The target is a heavy-metal-associated domain-containing protein from Flavobacteriaceae.

Target sequence: MSFLSENVIPGNYGKKFTTDAKHPDEFKQIEENLMKLDGVKDVMFENGSKPTVFVIHTNKVVTVKAIEDKVKELELHAVPTGPFFPLA

Starting minibinder: HHLSKLLKKRIIKLIRKLIKLVKKEVKDKDRRESLVLILKILIKVFKNDADVNEYKLVIMILKGYIKQNKNNKKIVKSLKKIIKVTRKLIAAQ

The predicted pose of the binder on its target:
């Protein structure tokens, strides 16, 4: 995974994260808080993943740190997993 | 070899100048800190042995910031200059 892919998501790209969130209310809180970030287009949780996985889609450049910080505001954590990928 | 090192050094100097400009011109704390962080990450890319694909990703990211900073002509001009020299670096590979 490239150094850029660990830290940055270009516009019109996706990236997966794992989280310690476990309850649907926490998933909703993460989604709502991340949607406040300029450049976050969608947040989608994968059904039944262990640990919980969510995918972010972007329409502007977004840093991984901004995503991690927004989740941290909720006293939860997000960890990036895998490289960013282009959206079809 | 020597041209690539010279171009990398020039790009790093341009990025450092842009960091100073961002600290002066971008008033929103979150946007300022985010852009400074990305620019520091780009310096590390050019300090290390990156490949052409990584340099193309740098250009894509810088173009994204041009779109996001259209209202600040000084920042746009600096971003365009960095892209121009990065393209020269790619051509020298």
């Amino acid at each position: 995974m490239s150094f850029l892919s660990e830290n940055v998501i270009p516009g019109n790209y996706g990236k997966k994260f794992t989280t310690d969130a476990k309850h649907p209310d926490e998933f909703k809180q993460i989604e709502e808080n991340l949607m406040k970030l300029d450049g976050v287009k969608d947040v989608m949780f994968e059904n039944g993943s262990k640990p919980t996985v969510f995918v972010i889609h972007t329409n502007k450049v977004v840093t991984v740190k901004a995503i991690e910080d927004k989740v941290k505001e909720l006293e939860l954590h997000a960890v990036p997993t895998g490289p960013f990928f282009p959206l079809a | 070899h020597h041209l690539s090192k010279l171009l990398k050094k020039r790009i790093i100097k341009l990025i450092r100048k842009l960091i100073k400009l961002v600290k002066k011109e971008v008033k929103d704390k979150d946007r300022r800190e985010s852009l400074v962080l990305i620019l520091k990450i780009l310096i590390k890319v050019f300090k290390n042995d990156a490949d052409v694909n990584e340099y193309k990703l740098v250009i894509m990211i810088l173009k994204g910031y041009i779109k996001q900073n259209k209202n600040n002509k000084k920042i746009v001009k600096s971003l365009k200059k960095i892209i121009k020299v990065t393209r020269k670096l790619i051509a020298a590979q």

All structures and binding changes described here are computed predictions, not laboratory measurements.

What does L42Y do in the binder's second helix? The starting design has no reliable placement on the target, so L42 has no contacts to assign. The variant is a poorer predicted binder. It is not reliably placed either, which leaves the loss unexplained.

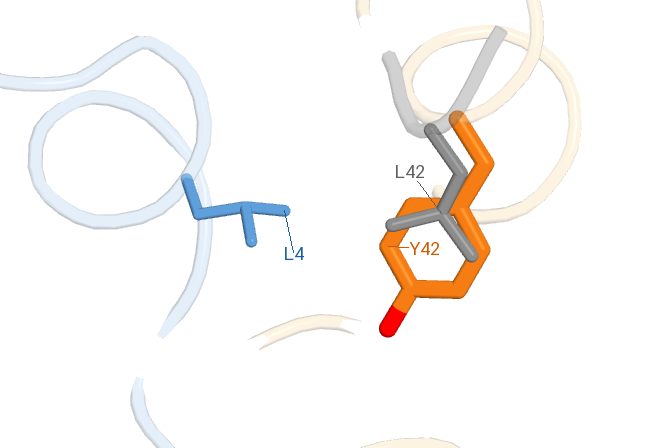
L42Y near target L4, with the old side chain in gray, the new one in orange and the target's residues in blue. Here and below, any dashes link polar atoms that lie close in one sampled model; the description keeps to bonds found in a majority of the models.

How about M60F and Y65N, at third-helix positions with no known partners? Predicted affinity decreases. One aromatic ring is added and another removed, but the binder still has no settled position.

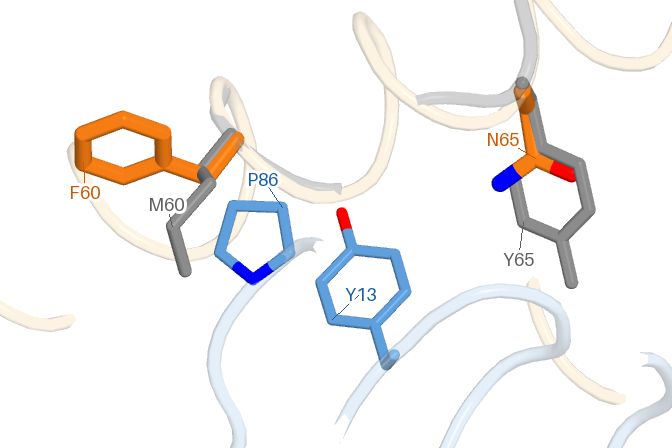
M60F and Y65N with target Y13 and P86, the old binder overlaid on the new pose.

What if I41A in helix 2 and E54S in helix 3 shorten two side chains whose contacts are also unknown? The pair is predicted to impair binding. No dependable interface emerges to show which substitution matters.

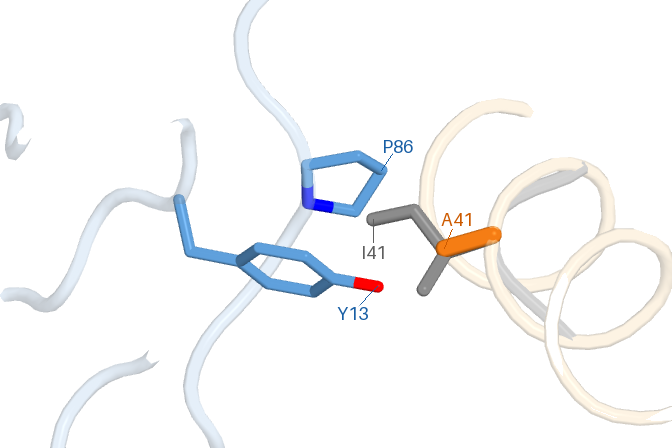
I41A with target Y13 and P86, the old binder overlaid on the new pose.

Does I61A, which trims a hydrophobic side chain in helix 3, make a difference? It is predicted to destabilize the complex, though the geometry remains too uncertain to say why.

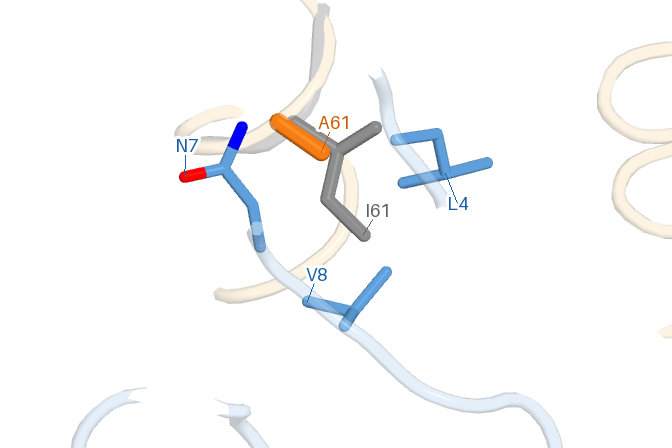
I61A with target L4, N7 and V8, the old binder overlaid on the new pose.

What happens when S34E and V45Y add a charge and a ring to helix 2? Predicted affinity falls, with no trustworthy contacts before or after. The starting design remains the current lead.

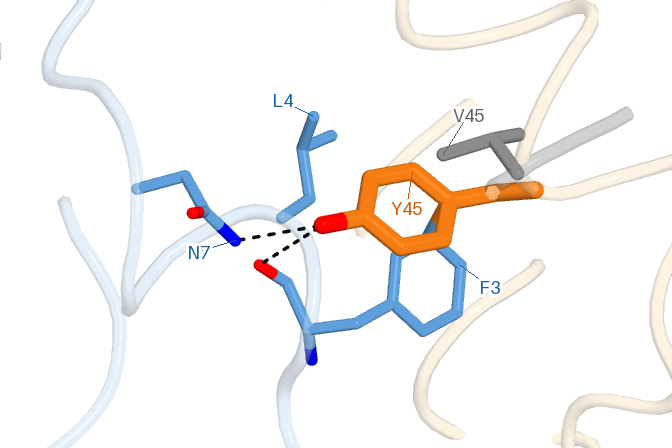
V45Y near target F3, L4 and N7.

And V58A with G64N, at helix 3 positions whose partners are likewise undefined? This variant is predicted to stabilize the complex and becomes the current lead. The binder now has a defined position: its N64 hydrogen-bonds to the backbone of target G11 and rests against target V61, while its A58 only grazes target L4. Asparagine offers an amide that glycine lacks and may anchor the helix, although the smaller residue at 58 could also contribute.

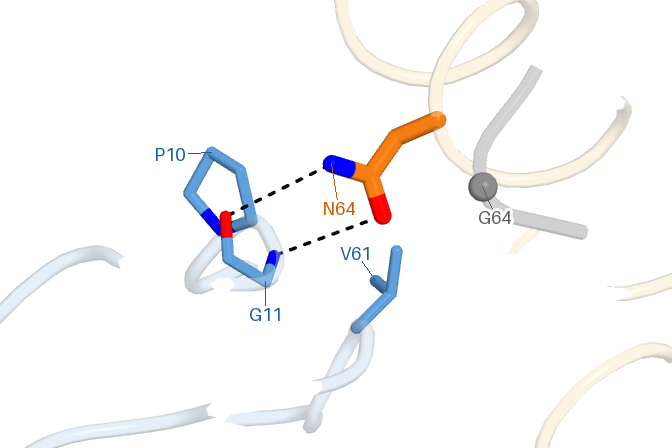
G64N with target P10, G11 and V61.

What comes of L35F and I41L in helix 2? The binder's L35 has no consistent contact with the target, whereas I41 lies against target F3, N7 and V8. Predicted affinity increases, and both substitutions are kept. F35 still has no regular partner, L41 retains target F3 and N7 but loses V8, and binder E54 stops packing against target S2. These contacts do not explain the gain.

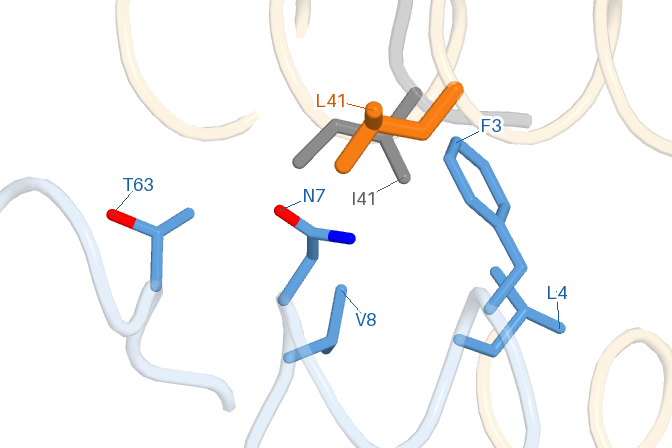
I41L among target F3, L4, N7, V8 and T63.

Does K44R matter, where the binder's helix 2 lysine leans on target F3? Predicted affinity is essentially unchanged, so the current lead keeps lysine. Arginine meets the same ring, suggesting that either long, positively charged side chain can cover it.

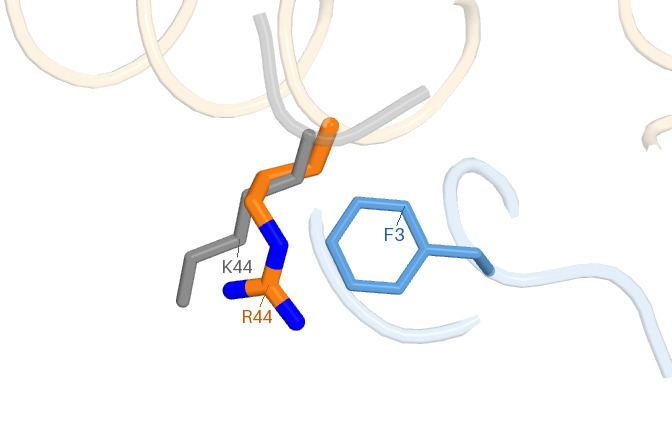
K44R beside target F3.

What about S34I, replacing a helix 2 serine that just brushes target T63? The result is a poorer predicted binder and is set aside. Isoleucine makes the same faint contact, while binder R31 loses its salt bridge to target D38. In this setting, the extra bulk may disturb a neighbor without earning any packing in return.

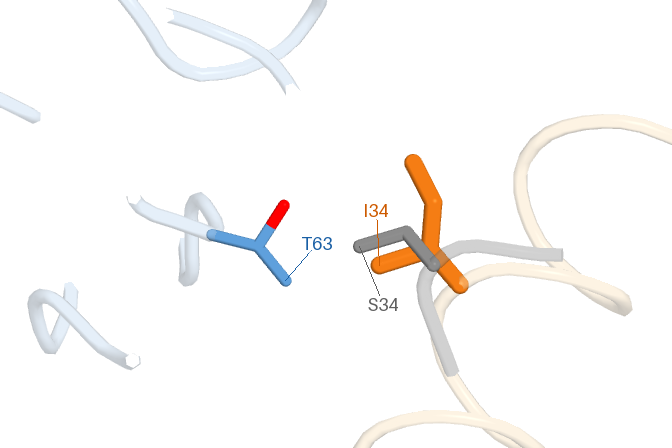
S34I beside target T63.

How does Q68E fare? This helix 3 glutamine sits against target K60 and hydrogen-bonds to the backbone of target V61. The substitution is predicted to improve binding and joins the current lead. Glutamate preserves those contacts, and its negative charge probably suits the nearby target lysine.

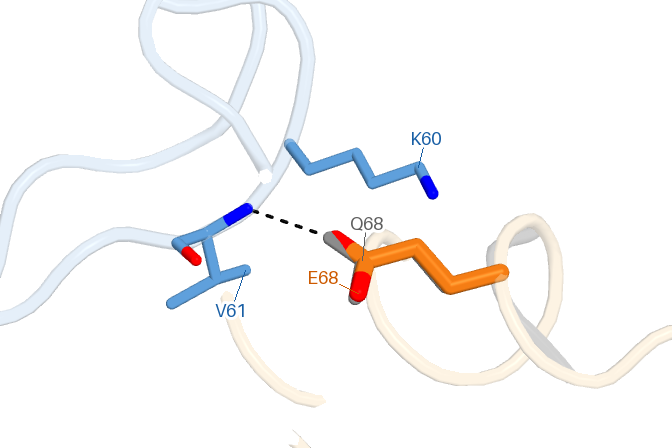
Q68E with target K60 and V61.

What if I38E and E54L are made together? In helix 2, I38 packs against target V8, V61 and T63. In helix 3, E54 now hydrogen-bonds to target S2 and the backbone of F3 and L4, and also lies against S2 and L4. Predicted affinity decreases sharply, and the pair is dropped. The binder adopts a different pose, with E38 hydrogen-bonding to target T81 and the backbone of G82, and L54 touching target H77. Either placing a charge beside valines or removing the hydrogen-bonding group at 54 could have upset the earlier arrangement.

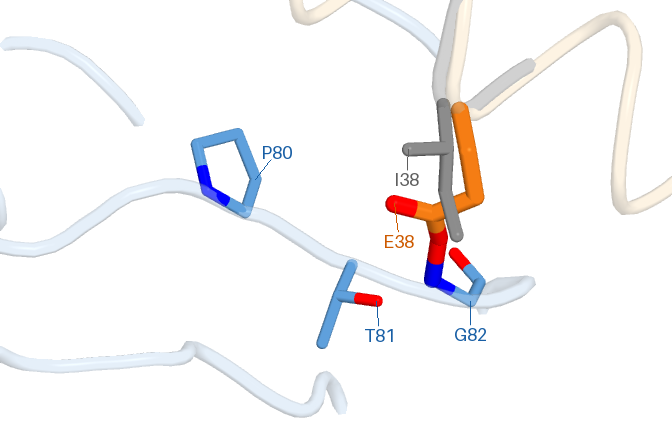
I38E with target P80, T81 and G82, the old binder overlaid on the new pose.

What does E54T alone do to that glutamate's hold on target S2, F3 and L4? It is predicted to impair binding, so E54 stays. Threonine still touches target S2 and L4, and binder L57 gains contact with target S5, but the hydrogen bonds from position 54 disappear. Threonine probably lacks the reach, as well as the carboxylate, to engage those backbone NH groups.

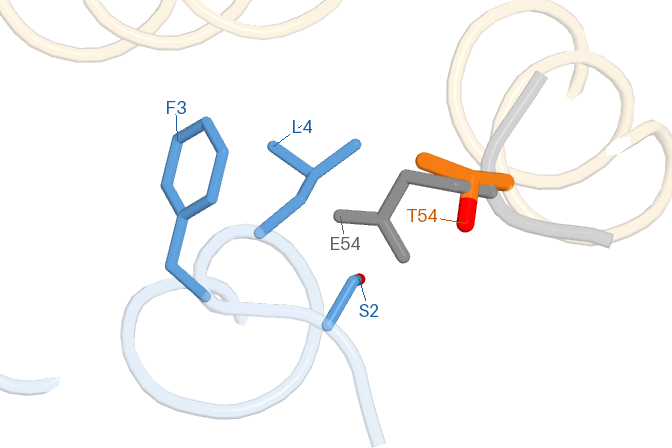
E54T with target S2, F3 and L4.

How about I38S, at the isoleucine nestled against target V8, V61 and T63? This variant is a better predicted binder and becomes the current lead. Serine only skims those residues, while binder L41 picks up target N7, a contact that comes and goes between models. A small, uncharged residue may let the helix settle more comfortably, even with less packing of its own.

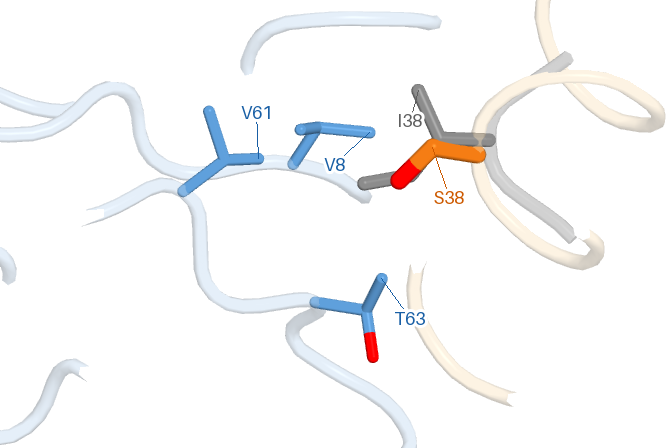
I38S facing target V8, V61 and T63.

What follows from E54D with Y65F? The binder's E54 bonds to the target's S2–L4 stretch, and Y65 in helix 3 rests on target V61. The pair is predicted to destabilize the complex severely and is not kept. D54 retains a hydrogen bond to target S2 but loses the backbone bonds and packing. F65 stays on target V61, while binder L41 and I61 gain target V8 and V61, respectively. Aspartate has glutamate's charge but is one carbon shorter, so reach is a likely problem, though the missing tyrosine hydroxyl may matter too.

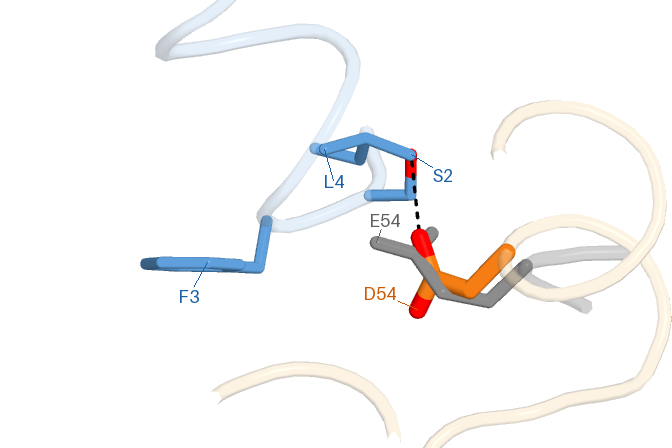
E54D with target S2, F3 and L4.

What about R31D together with E54W? In helix 2, R31 forms a salt bridge with target D38 and sits near the similarly charged target K60, while E54 holds target S2, F3 and L4. The variant is a far poorer predicted binder and is discarded. It has no reliable placement. Aspartate could repel target D38, and tryptophan cannot accept hydrogen bonds as glutamate does, but their effects cannot be separated.

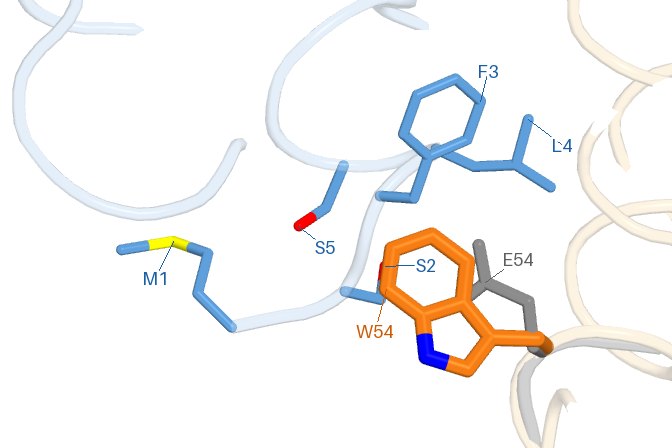
E54W with target M1 through S5, the variant overlaid on the earlier design's pose.

How do E54Y and I61F play out in helix 3? Alongside E54's hydrogen bonds, the binder's I61 contacts target L4 and V8. Predicted affinity drops steeply, leaving the current lead in place. No clear binding position survives, perhaps because the rings crowd the area around target L4, or because the carboxylate is gone again.

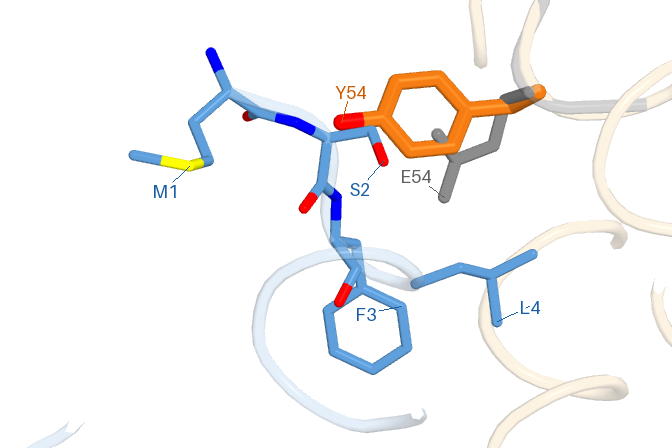
E54Y with target M1 through L4, the variant overlaid on the earlier design's pose.

What happens with L57M and A58H in the same helix? L57 lies against target F84, and A58 lightly touches target L4. Together the substitutions are predicted to impair binding greatly, and neither is retained. The variant cannot be placed with confidence. Histidine may be too bulky for position 58, although methionine could also fit less well than leucine.

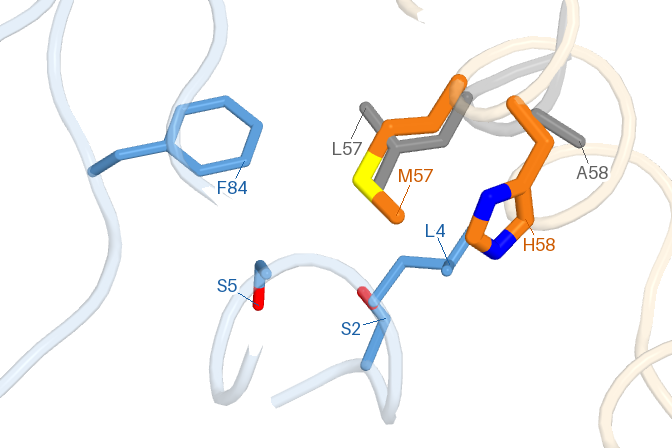
L57M and A58H with target S2, L4, S5 and F84, the variant overlaid on the earlier design's pose.

What does S34I do when paired with N53S? The binder's S34 now grazes target V61 and T63, while N53 in helix 3 has no consistent target contact. Predicted affinity increases, and both substitutions are carried forward. I34 packs against target V62 and A66, while S53 gains no regular partner. Binder D30 meets target L37, binder R31 trades its salt bridge with target D38 for a hydrogen bond to that residue's backbone, and binder D28 approaches the like charge of D38. Isoleucine finds packing it lacked earlier, possibly because I38S has changed how the helix sits, but Q68E or N53S could also account for the different outcome.

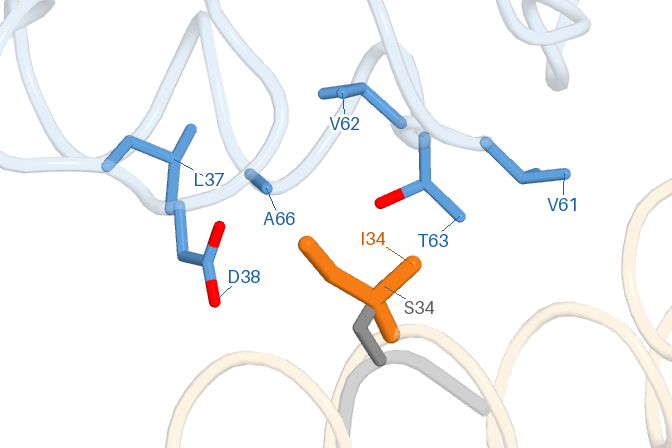
S34I among target L37, D38, V61, V62, T63 and A66.

That variant is the best overall and a far better predicted binder than the start, with a confidently modelled interface. It carries S34I, L35F, I38S, I41L, N53S, V58A, G64N and Q68E.

Final sequence: HHLSKLLKKRIIKLIRKLIKLVKKEVKDKDRREIFVLSLKLLIKVFKNDADVSEYKLAIMILKNYIKENKNNKKIVKSLKKIIKVTRKLIAAQ

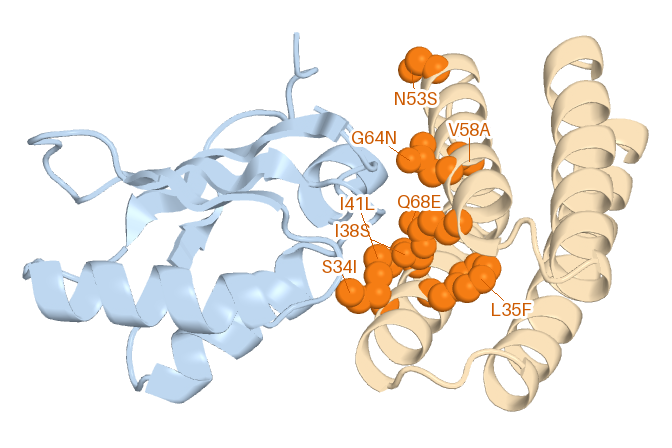
The final complex, with the target in pale blue, the binder in pale orange and side chains that differ from the start as orange spheres.

The predictions favor a binder whose second and third helices present a hydrophobic face with well-placed polar anchors. Binder L41, L42, V45, L57 and I61 cover the target's F3, L4 and V8 patch, with lysine or arginine at 44 beside F3. Binder M60 lies against target P10, Y13 and F84, binder L37 against target T63 and K65, and binder Y65 against target V61. Among the anchors, glutamate at 54 appears to have the length and chemistry to bond with target S2 and the adjacent backbone. Asparagine at 64 reaches the backbone of target G11, and glutamate is preferred to glutamine at 68, beside target K60.

The predictions also favor a small serine over isoleucine at binder position 38, while isoleucine at 34 depends on its surroundings. Above all, they argue against replacing binder E54, since every variant that does so loses predicted affinity, although only E54T tests it alone. A negative charge at binder position 31 or 38 and a ring at 58 or 61 also look risky, but that evidence comes only from paired substitutions.